The target was methylated-DNA--[protein]-cysteine S-methyltransferase, from bacteria.

Target sequence: MTAFQKLCYDTLKHHVPAGSVTTYGNLAKLMKHPKAYRAVGTAMNKNPNAPEVPCHRVVKSNGELGDYAFGSNLKQKRLQEEGVQVVNNKIVNFKDICL

Starting nanobody (VHH) binder, numbered sequentially along the chain: EVQLVESGGGVVQPGGSLRLSCAASGFTVSNAFMYWYRQAAGIERELIASININGYLYYVDSVKGRFTISRDNSENTMYLQMNSLRAEDTGLYYCTALFRRDPDDFNGDILEYWGQGTLVTVSS

Folding the sequences together gives this model.
Amino acid sequence: MTAFQKLCYDTLKHHVPAGSVTTYGNLAKLMKHPKAYRAVGTAMNKNPNAPEVPCHRVVKSNGELGDYAFGSNLKQKRLQEEGVQVVNNKIVNFKDICL
Amino acid sequence: EVQLVESGGGVVQPGGSLRLSCAASGFTVSNAFMYWYRQAAGIERELIASININGYLYYVDSVKGRFTISRDNSENTMYLQMNSLRAEDTGLYYCTALFRRDPDDFNGDILEYWGQGTLVTVSS
């Protein structure tokens, strides 16, 4: 696990609890690496500890769920279990719960 | 100037209650993601509760049913009501705020501020 990946997973765990989401770009900004959104995407895809490291909470900037290593159905299910409403692959009230 | 000031910590017996406050200035609590962290001696800080902008709440399993996070927008203050306190709840409690400098700029900068902490001691 690289130092970047560890920072990414720790940032996600500490700042994006159940009921909230973030985007690839915003997570990069939270990490103080604002241009590294592609590397964040790679880190999410390589996450060895789902769902303890909650990569399912990282979504697209337009509120669409985006890809998930275990399939979009499980991503939606995990978000819904956390109280996040999802309709037609989009998060309801996205701007209110997205960090 | 942004400030977060925690208060309400103290010494309490097991089974007792405390109410922590996090008074905010320099931003509006209703526009922020607000968090309570706890740090016991020799252990990393842990997130124990949070409230997002839309009022969604999170609690770590060890405090569910005992702790209640809330905020009062008129006082610009976040609270943590802690009931049925246990020895393992002893620690330094911090409040944290993350918010956008411009709440209408969804992709803009996110600012992060921490309070100094308030000590909670649960002992018989």

All structures and binding changes were computed rather than measured, and reflect how a predictive model rated each variant's interface.

## Variant 1: N54S

The substitution N54S, in the binder's CDR2, greatly improved predicted binding. The starting design had no reliable placement on the target, whereas this variant docked with S54 against target D96 and a hydrogen bond between their backbones. Since that bond needed no particular side chain, the smaller serine may simply have let the loop approach more closely. This variant became the template, the design on which further substitutions were made and against which they were judged.

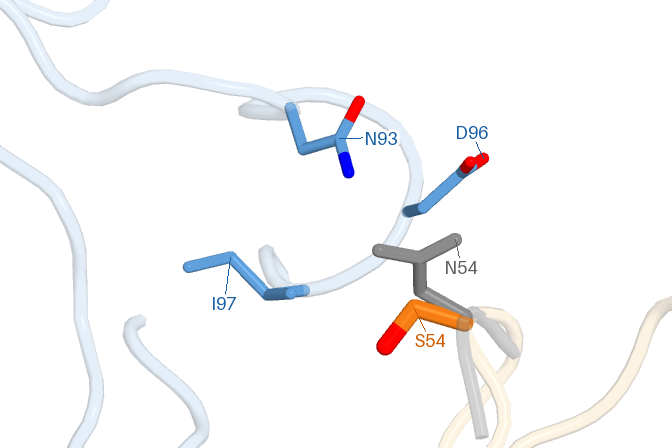
Binder substitution N54S, with the old side chain in gray, the new one in orange, and target N93, D96 and I97 in blue. The close-ups each come from a single predicted structure, whose polar contacts are dashed; the text follows the consensus of the predictions, so the two can differ.

## Variant 2: Y58L

Predicted binding was sharply reduced by Y58L, also in CDR2. In the template, the tyrosine rested against target P17, a common pairing in which an aromatic face covers a proline ring. With leucine, the binder could no longer be placed with confidence. A branched aliphatic group was apparently a poor stand-in for the flat ring, and Y58 was kept.

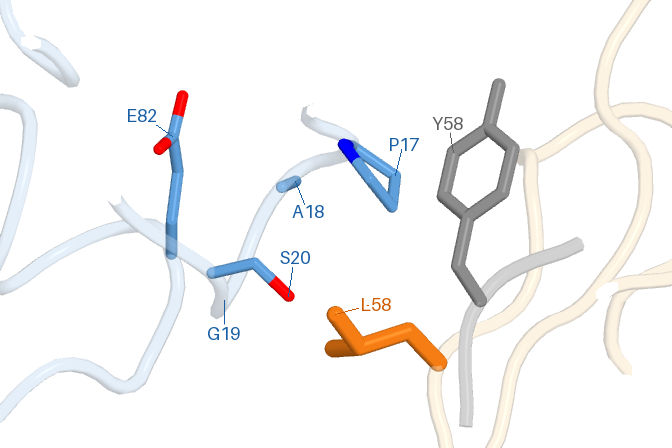
Binder substitution Y58L beside target P17, A18, G19, S20 and E82.

## Variant 3: S50A

S50A, in CDR2, had a strongly negative predicted effect. The serine had only grazed target P17, yet removing its hydroxyl left the complex without a dependable arrangement. So slight a contact did not explain so large a loss, although the hydroxyl may have helped to organize the binder itself. The template retained S50.

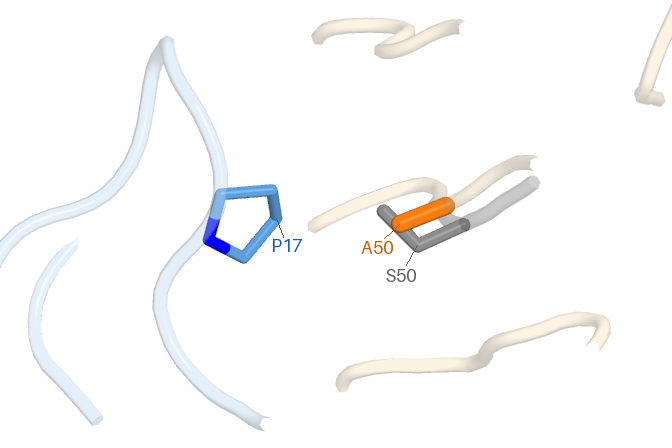
Binder substitution S50A, shown with target P17.

## Variant 4: E112G

In CDR3, E112G reduced predicted binding. The glutamate had lain just within reach of target H15 and K32, while glycine made no lasting contact. Binder Y56 gained packing against target E82, but this did not compensate. Losing a negative charge near a lysine, or loosening the loop's backbone, could have accounted for the result. The substitution was not carried forward.

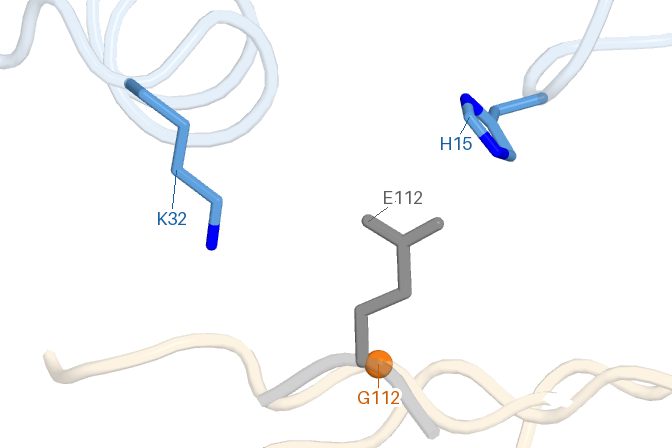
Binder substitution E112G with target H15 and K32.

## Variant 5: Y35T

The predicted effect of Y35T, in CDR1, was large and negative. The tyrosine had both packed against target H15 and hydrogen-bonded to its backbone, and the threonine variant had no well-defined docking position. Threonine also carries a hydroxyl, but holds it close to the main chain, so it probably lacked the reach for either interaction. Y35 stayed.

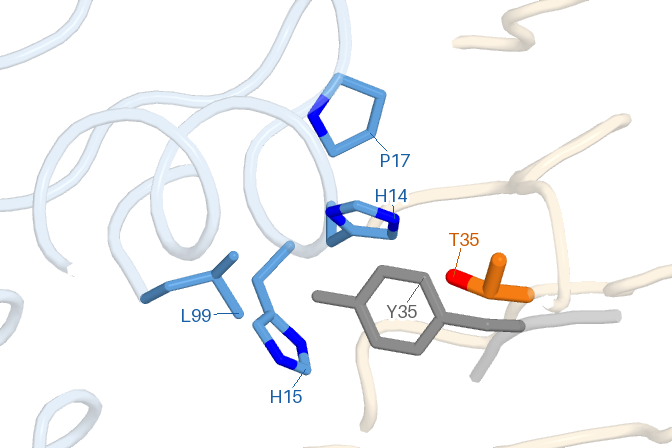
Binder substitution Y35T among target H14, H15, P17 and L99.

## Variant 6: N52H

With N52H in CDR2, predicted binding was greatly reduced. The asparagine had formed hydrogen bonds to the backbone of target G19 and to target S20, both in a loop. Histidine gave no trustworthy model of the complex. Its ring can donate and accept hydrogen bonds, but it is larger than an amide and probably presented those groups in unsuitable places. The template was left as it was.

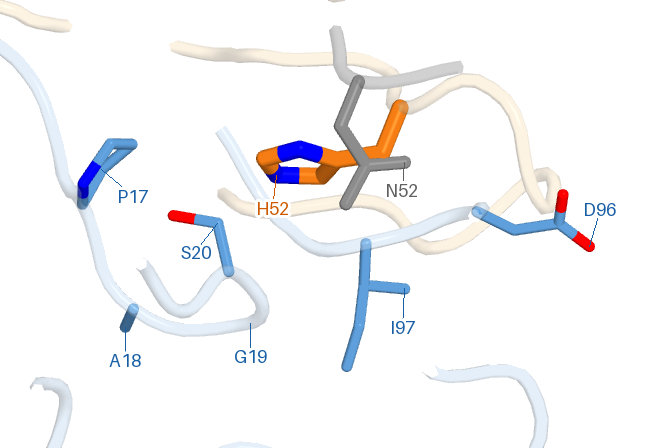
Binder substitution N52H near target P17 to S20, D96 and I97.

## Variant 7: F106V

F106V, in CDR3, improved predicted binding. The phenylalanine had lain against target F94, K95 and C98. Valine maintained the packing with F94 and C98, and its backbone formed a hydrogen bond to target N26. Its neighbors also engaged: binder D104 made a salt bridge with target K95, and binder N107 settled against target S61 and hydrogen-bonded to its backbone.

A more compact hydrophobic side chain seemed to let the loop sit better, bringing polar groups within range while still covering the nonpolar patch. The N54S/F106V variant became the template.

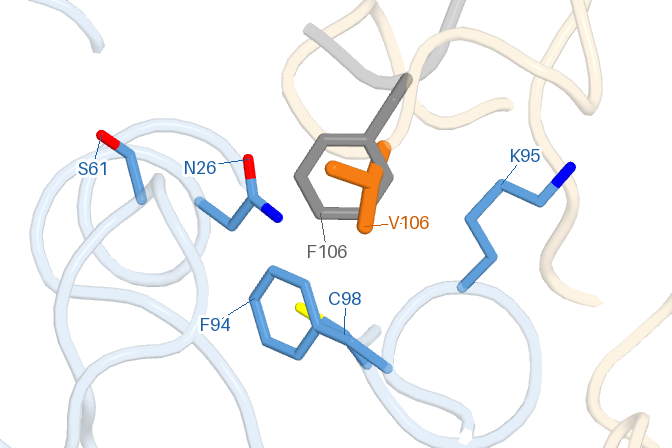
Binder substitution F106V with target N26, S61, F94, K95 and C98.

## Variant 8: I53R

The CDR2 substitution I53R had a positive predicted effect. Isoleucine had packed against target D96 and shared a backbone hydrogen bond with it, but offered no partner for its charge. Arginine preserved the packing, added a salt bridge to D96, and hydrogen-bonded to the backbone of target K95 instead.

There were costs, as binder S54 lost its contacts with target D96 and binder N107 lost its hydrogen bond to target S61. Pairing with the carboxylate plausibly outweighed them. I53R was carried forward, making I53R/N54S/F106V the template.

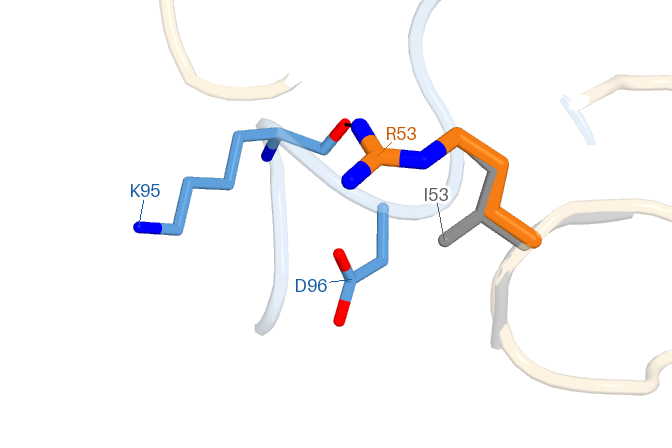
Binder substitution I53R beside target K95 and D96.

## Variant 9: R53W

At the same position, R53W reduced predicted binding severely. Tryptophan spread over target D96, C98 and L99 and hydrogen-bonded to the D96 backbone, but the salt bridge was gone. Elsewhere, binder F33 exchanged target I97 for S20, binder L47 left target P17, and binder N52 lost its bond to target G19. The bulky indole appeared to disturb the surrounding interface as well as remove a charge pair, and R53 was retained.

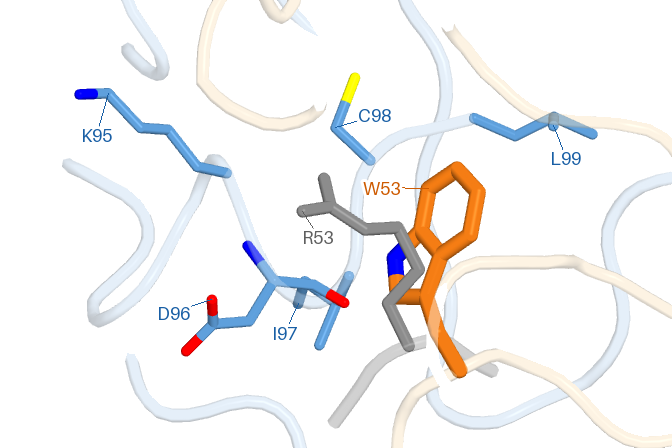
Binder substitution R53W along target residues K95 to L99.

## Variant 10: F33L

Predicted binding was much reduced by F33L in CDR1. Phenylalanine had spanned I97, C98 and L99 at the target's C-terminus, whereas leucine reached only L99. New packing appeared between binder Y35 and target P17, binder D104 and target K95, and binder I110 and target N26. These scattered gains apparently could not replace the ring's broad coverage of the terminus, and the template kept F33.

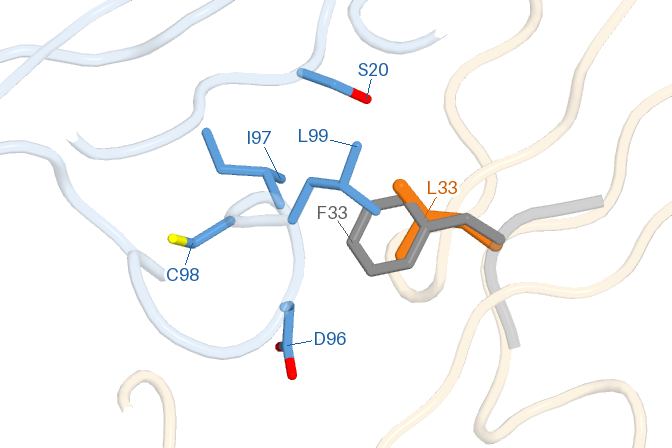
Binder substitution F33L with target S20 and D96 to L99.

## Variant 11: G108I

For G108I, in CDR3, the predicted effect was negative. Glycine had brushed target N26 and K29, and isoleucine, despite its size, found no consistent partner. Glycine permits backbone angles that are difficult for a β-branched residue, so the cost may have lain in the shape of the loop. The variant was set aside.

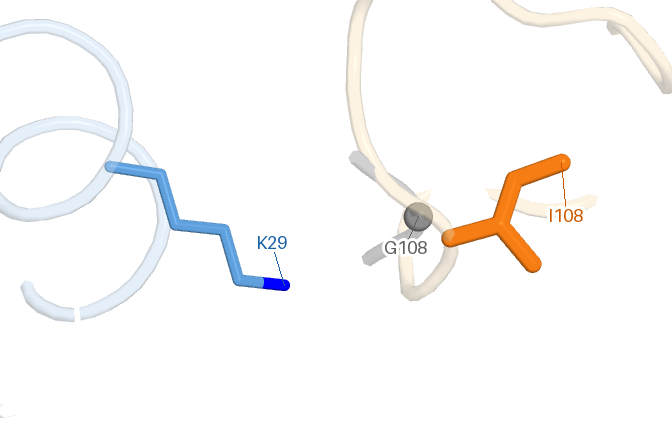
Binder substitution G108I, shown with target K29.

## Variant 12: N52Q

N52Q, in CDR2, had a strongly negative predicted effect. Glutamine leaned against target S20 but reproduced neither of asparagine's hydrogen bonds, to S20 and to the backbone of target G19. Added packing of binder Y35 with target P17 and binder S54 with target D96 did not make up the difference. The amide was the same, which suggested that an extra methylene was enough to put it out of register. N52 remained in the template.

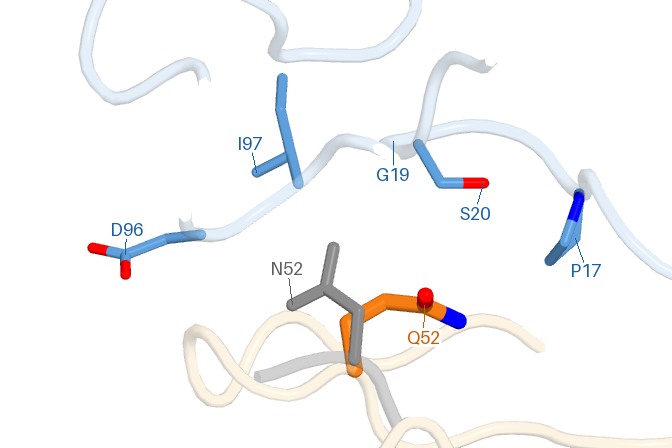
Binder substitution N52Q near target P17, G19, S20, D96 and I97.

## Variant 13: N52H on the later template

N52H, this time in the presence of binder R53 and V106, again greatly reduced predicted binding. Histidine could now be seen lying against target G19 and S20, without the hydrogen bonds that asparagine had made. Packing with target D96 passed from binder R53 to S54, and packing with target A18 passed from binder Y56 to Y58. Filling the site was evidently no substitute for bonding to it, and the variant was dropped.

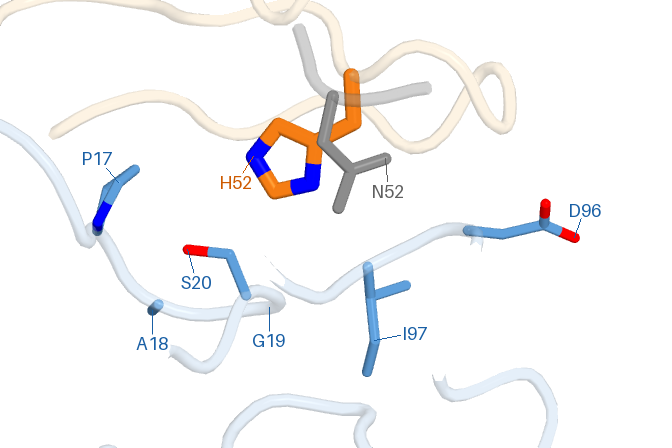
Binder substitution N52H with target P17, A18, G19, S20, D96 and I97.

## Variant 14: S50F

Predicted binding was reduced by S50F in CDR2. Where serine had only skimmed target P17, phenylalanine packed against both P17 and S20. Binder D109 and E112 gained salt bridges with target K29 and K32, respectively, while binder I110 lost its packing with target L99. These mostly added contacts did not readily explain the outcome, though the large ring may have shifted the binder's seating. S50 was kept.

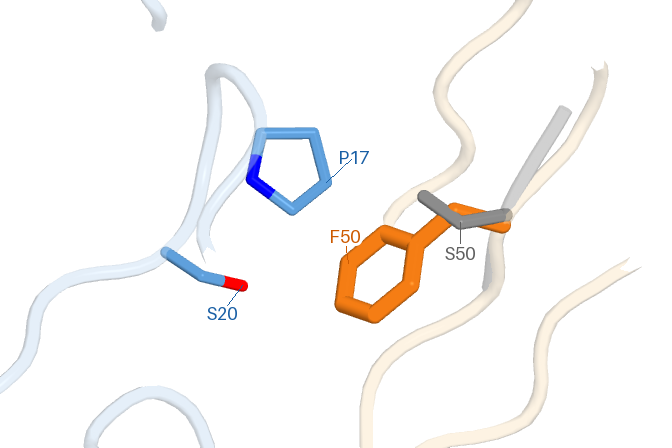
Binder substitution S50F beside target P17 and S20.

## Variant 15: N52W

The CDR2 substitution N52W produced a large reduction in predicted binding. In place of a complex with hydrogen bonds from binder N52 to target G19 and S20, there was no convincing docked structure. Together with the histidine and glutamine variants, this pointed to a site that needed a short, precisely placed polar group. The template stood.

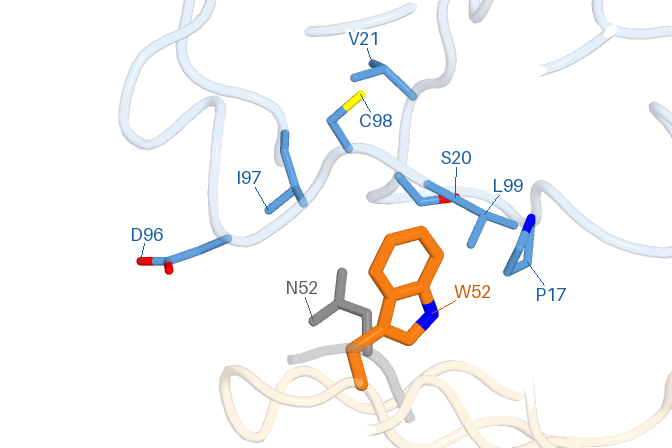
Binder substitution N52W among target P17, S20, V21 and D96 to L99.

## Variant 16: V106E

V106E, in CDR3, had a negative predicted effect. In this template, valine packed against target F94, K95 and C98 and made a backbone hydrogen bond to target N26. Glutamate had only glancing contact with target N26 and K29. The binder also lost R53's salt bridge to target D96, R100's hydrogen bond to target C98, and I110's packing with target L99.

In exchange, binder F33 met target S20, and binder R53 and S54 bonded to the backbones of target C98 and D96, respectively. The carboxylate probably avoided the nonpolar patch, rearranging contacts well beyond its own position. V106 was retained.

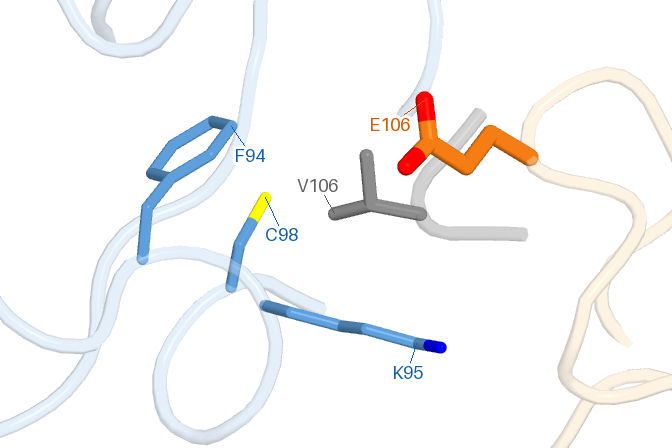
Binder substitution V106E with target F94, K95 and C98.

## Variant 17: V106I

Predicted binding was essentially unchanged by V106I. Isoleucine preserved the backbone hydrogen bond to target N26 and the packing against target F94 and K95, though not against C98. The site seemed to accept either β-branched hydrophobic residue, with no benefit from the extra carbon. Valine stayed in the template.

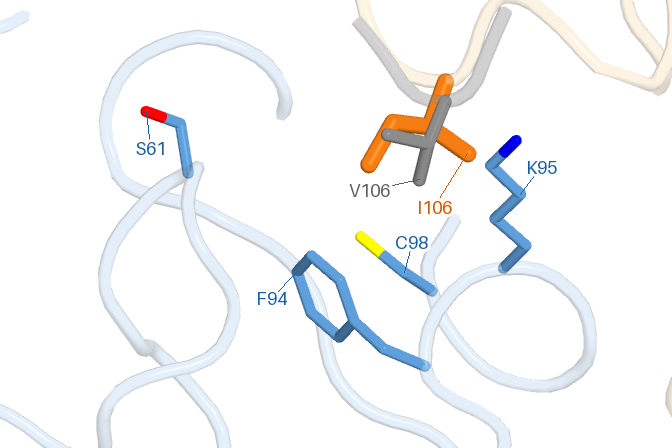
Binder substitution V106I near target S61, F94, K95 and C98.

## Variant 18: R100K

The predicted effect of R100K, in CDR3, was about neutral. Like arginine, lysine hydrogen-bonded to the backbone of target C98, and it also packed against target L99. Binder N107 regained its hydrogen bond to target S61 and packed against it, while the backbone of binder G108 bonded to target K29. These additions brought no clear advantage, and either long, basic side chain appeared able to serve. The substitution was not adopted.

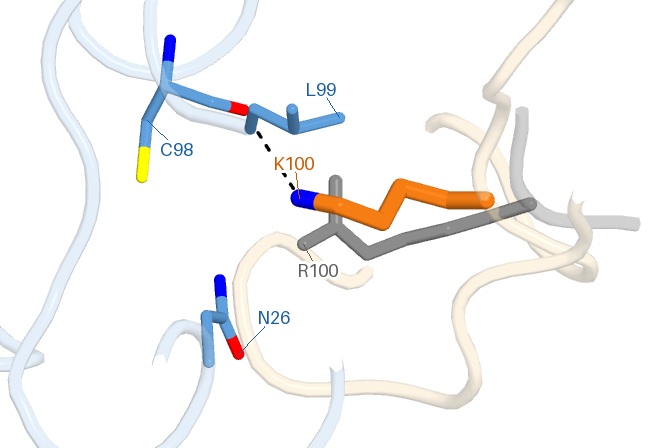
Binder substitution R100K with target N26, C98 and L99.

## The final design and the target's preferences

The best design overall was I53R/N54S/F106V, whose predicted binding was greatly improved over the start and whose interface was modelled with confidence.

Final sequence: EVQLVESGGGVVQPGGSLRLSCAASGFTVSNAFMYWYRQAAGIERELIASINRSGYLYYVDSVKGRFTISRDNSENTMYLQMNSLRAEDTGLYYCTALFRRDPDDVNGDILEYWGQGTLVTVSS

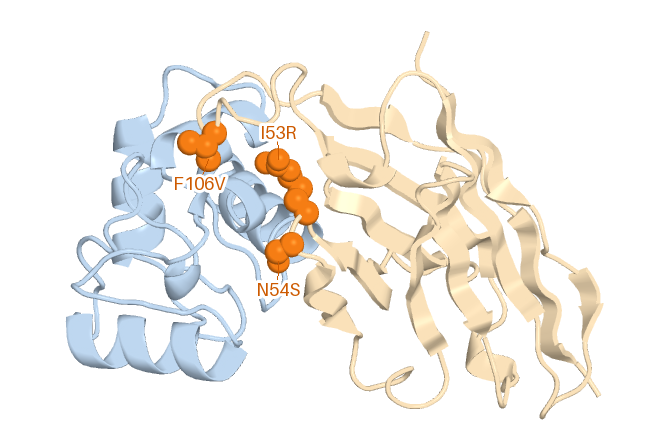
The whole final complex, with the target in pale blue, the binder in pale orange, and the side chains from I53R/N54S/F106V as orange spheres.

The predictions favored aromatic side chains at binder positions 33, 35 and 58, covering the target's C-terminus, H15 and P17, respectively. They also favored asparagine at binder position 52 to bond with target G19 and S20, arginine at 53 to pair with target D96, and serine at 50 and 54. In CDR3, they preferred a compact hydrophobic residue at 106 against target F94, accepted arginine or lysine at 100, and supported keeping G108 and E112.

Other binder residues shared in the modelled interface but were never varied. Y37 met target H14, L47 met P17, Y56 lay against A18, G19 and E82, and L98 and I110 both packed against target L99. Binder D104 paired with target K95, and the backbone of binder N107 bonded to target K29.

The changes to avoid in the binder, according to the predictions, were trading the interface aromatics for smaller residues, lengthening or enlarging residue 52, stripping the hydroxyl from 50, placing large rings at 50 or 53, adding bulk at 108, and putting a negative charge at 106. Side chains matched to their sites in size, charge and hydrogen-bond geometry were favored over those that merely touched more of the target.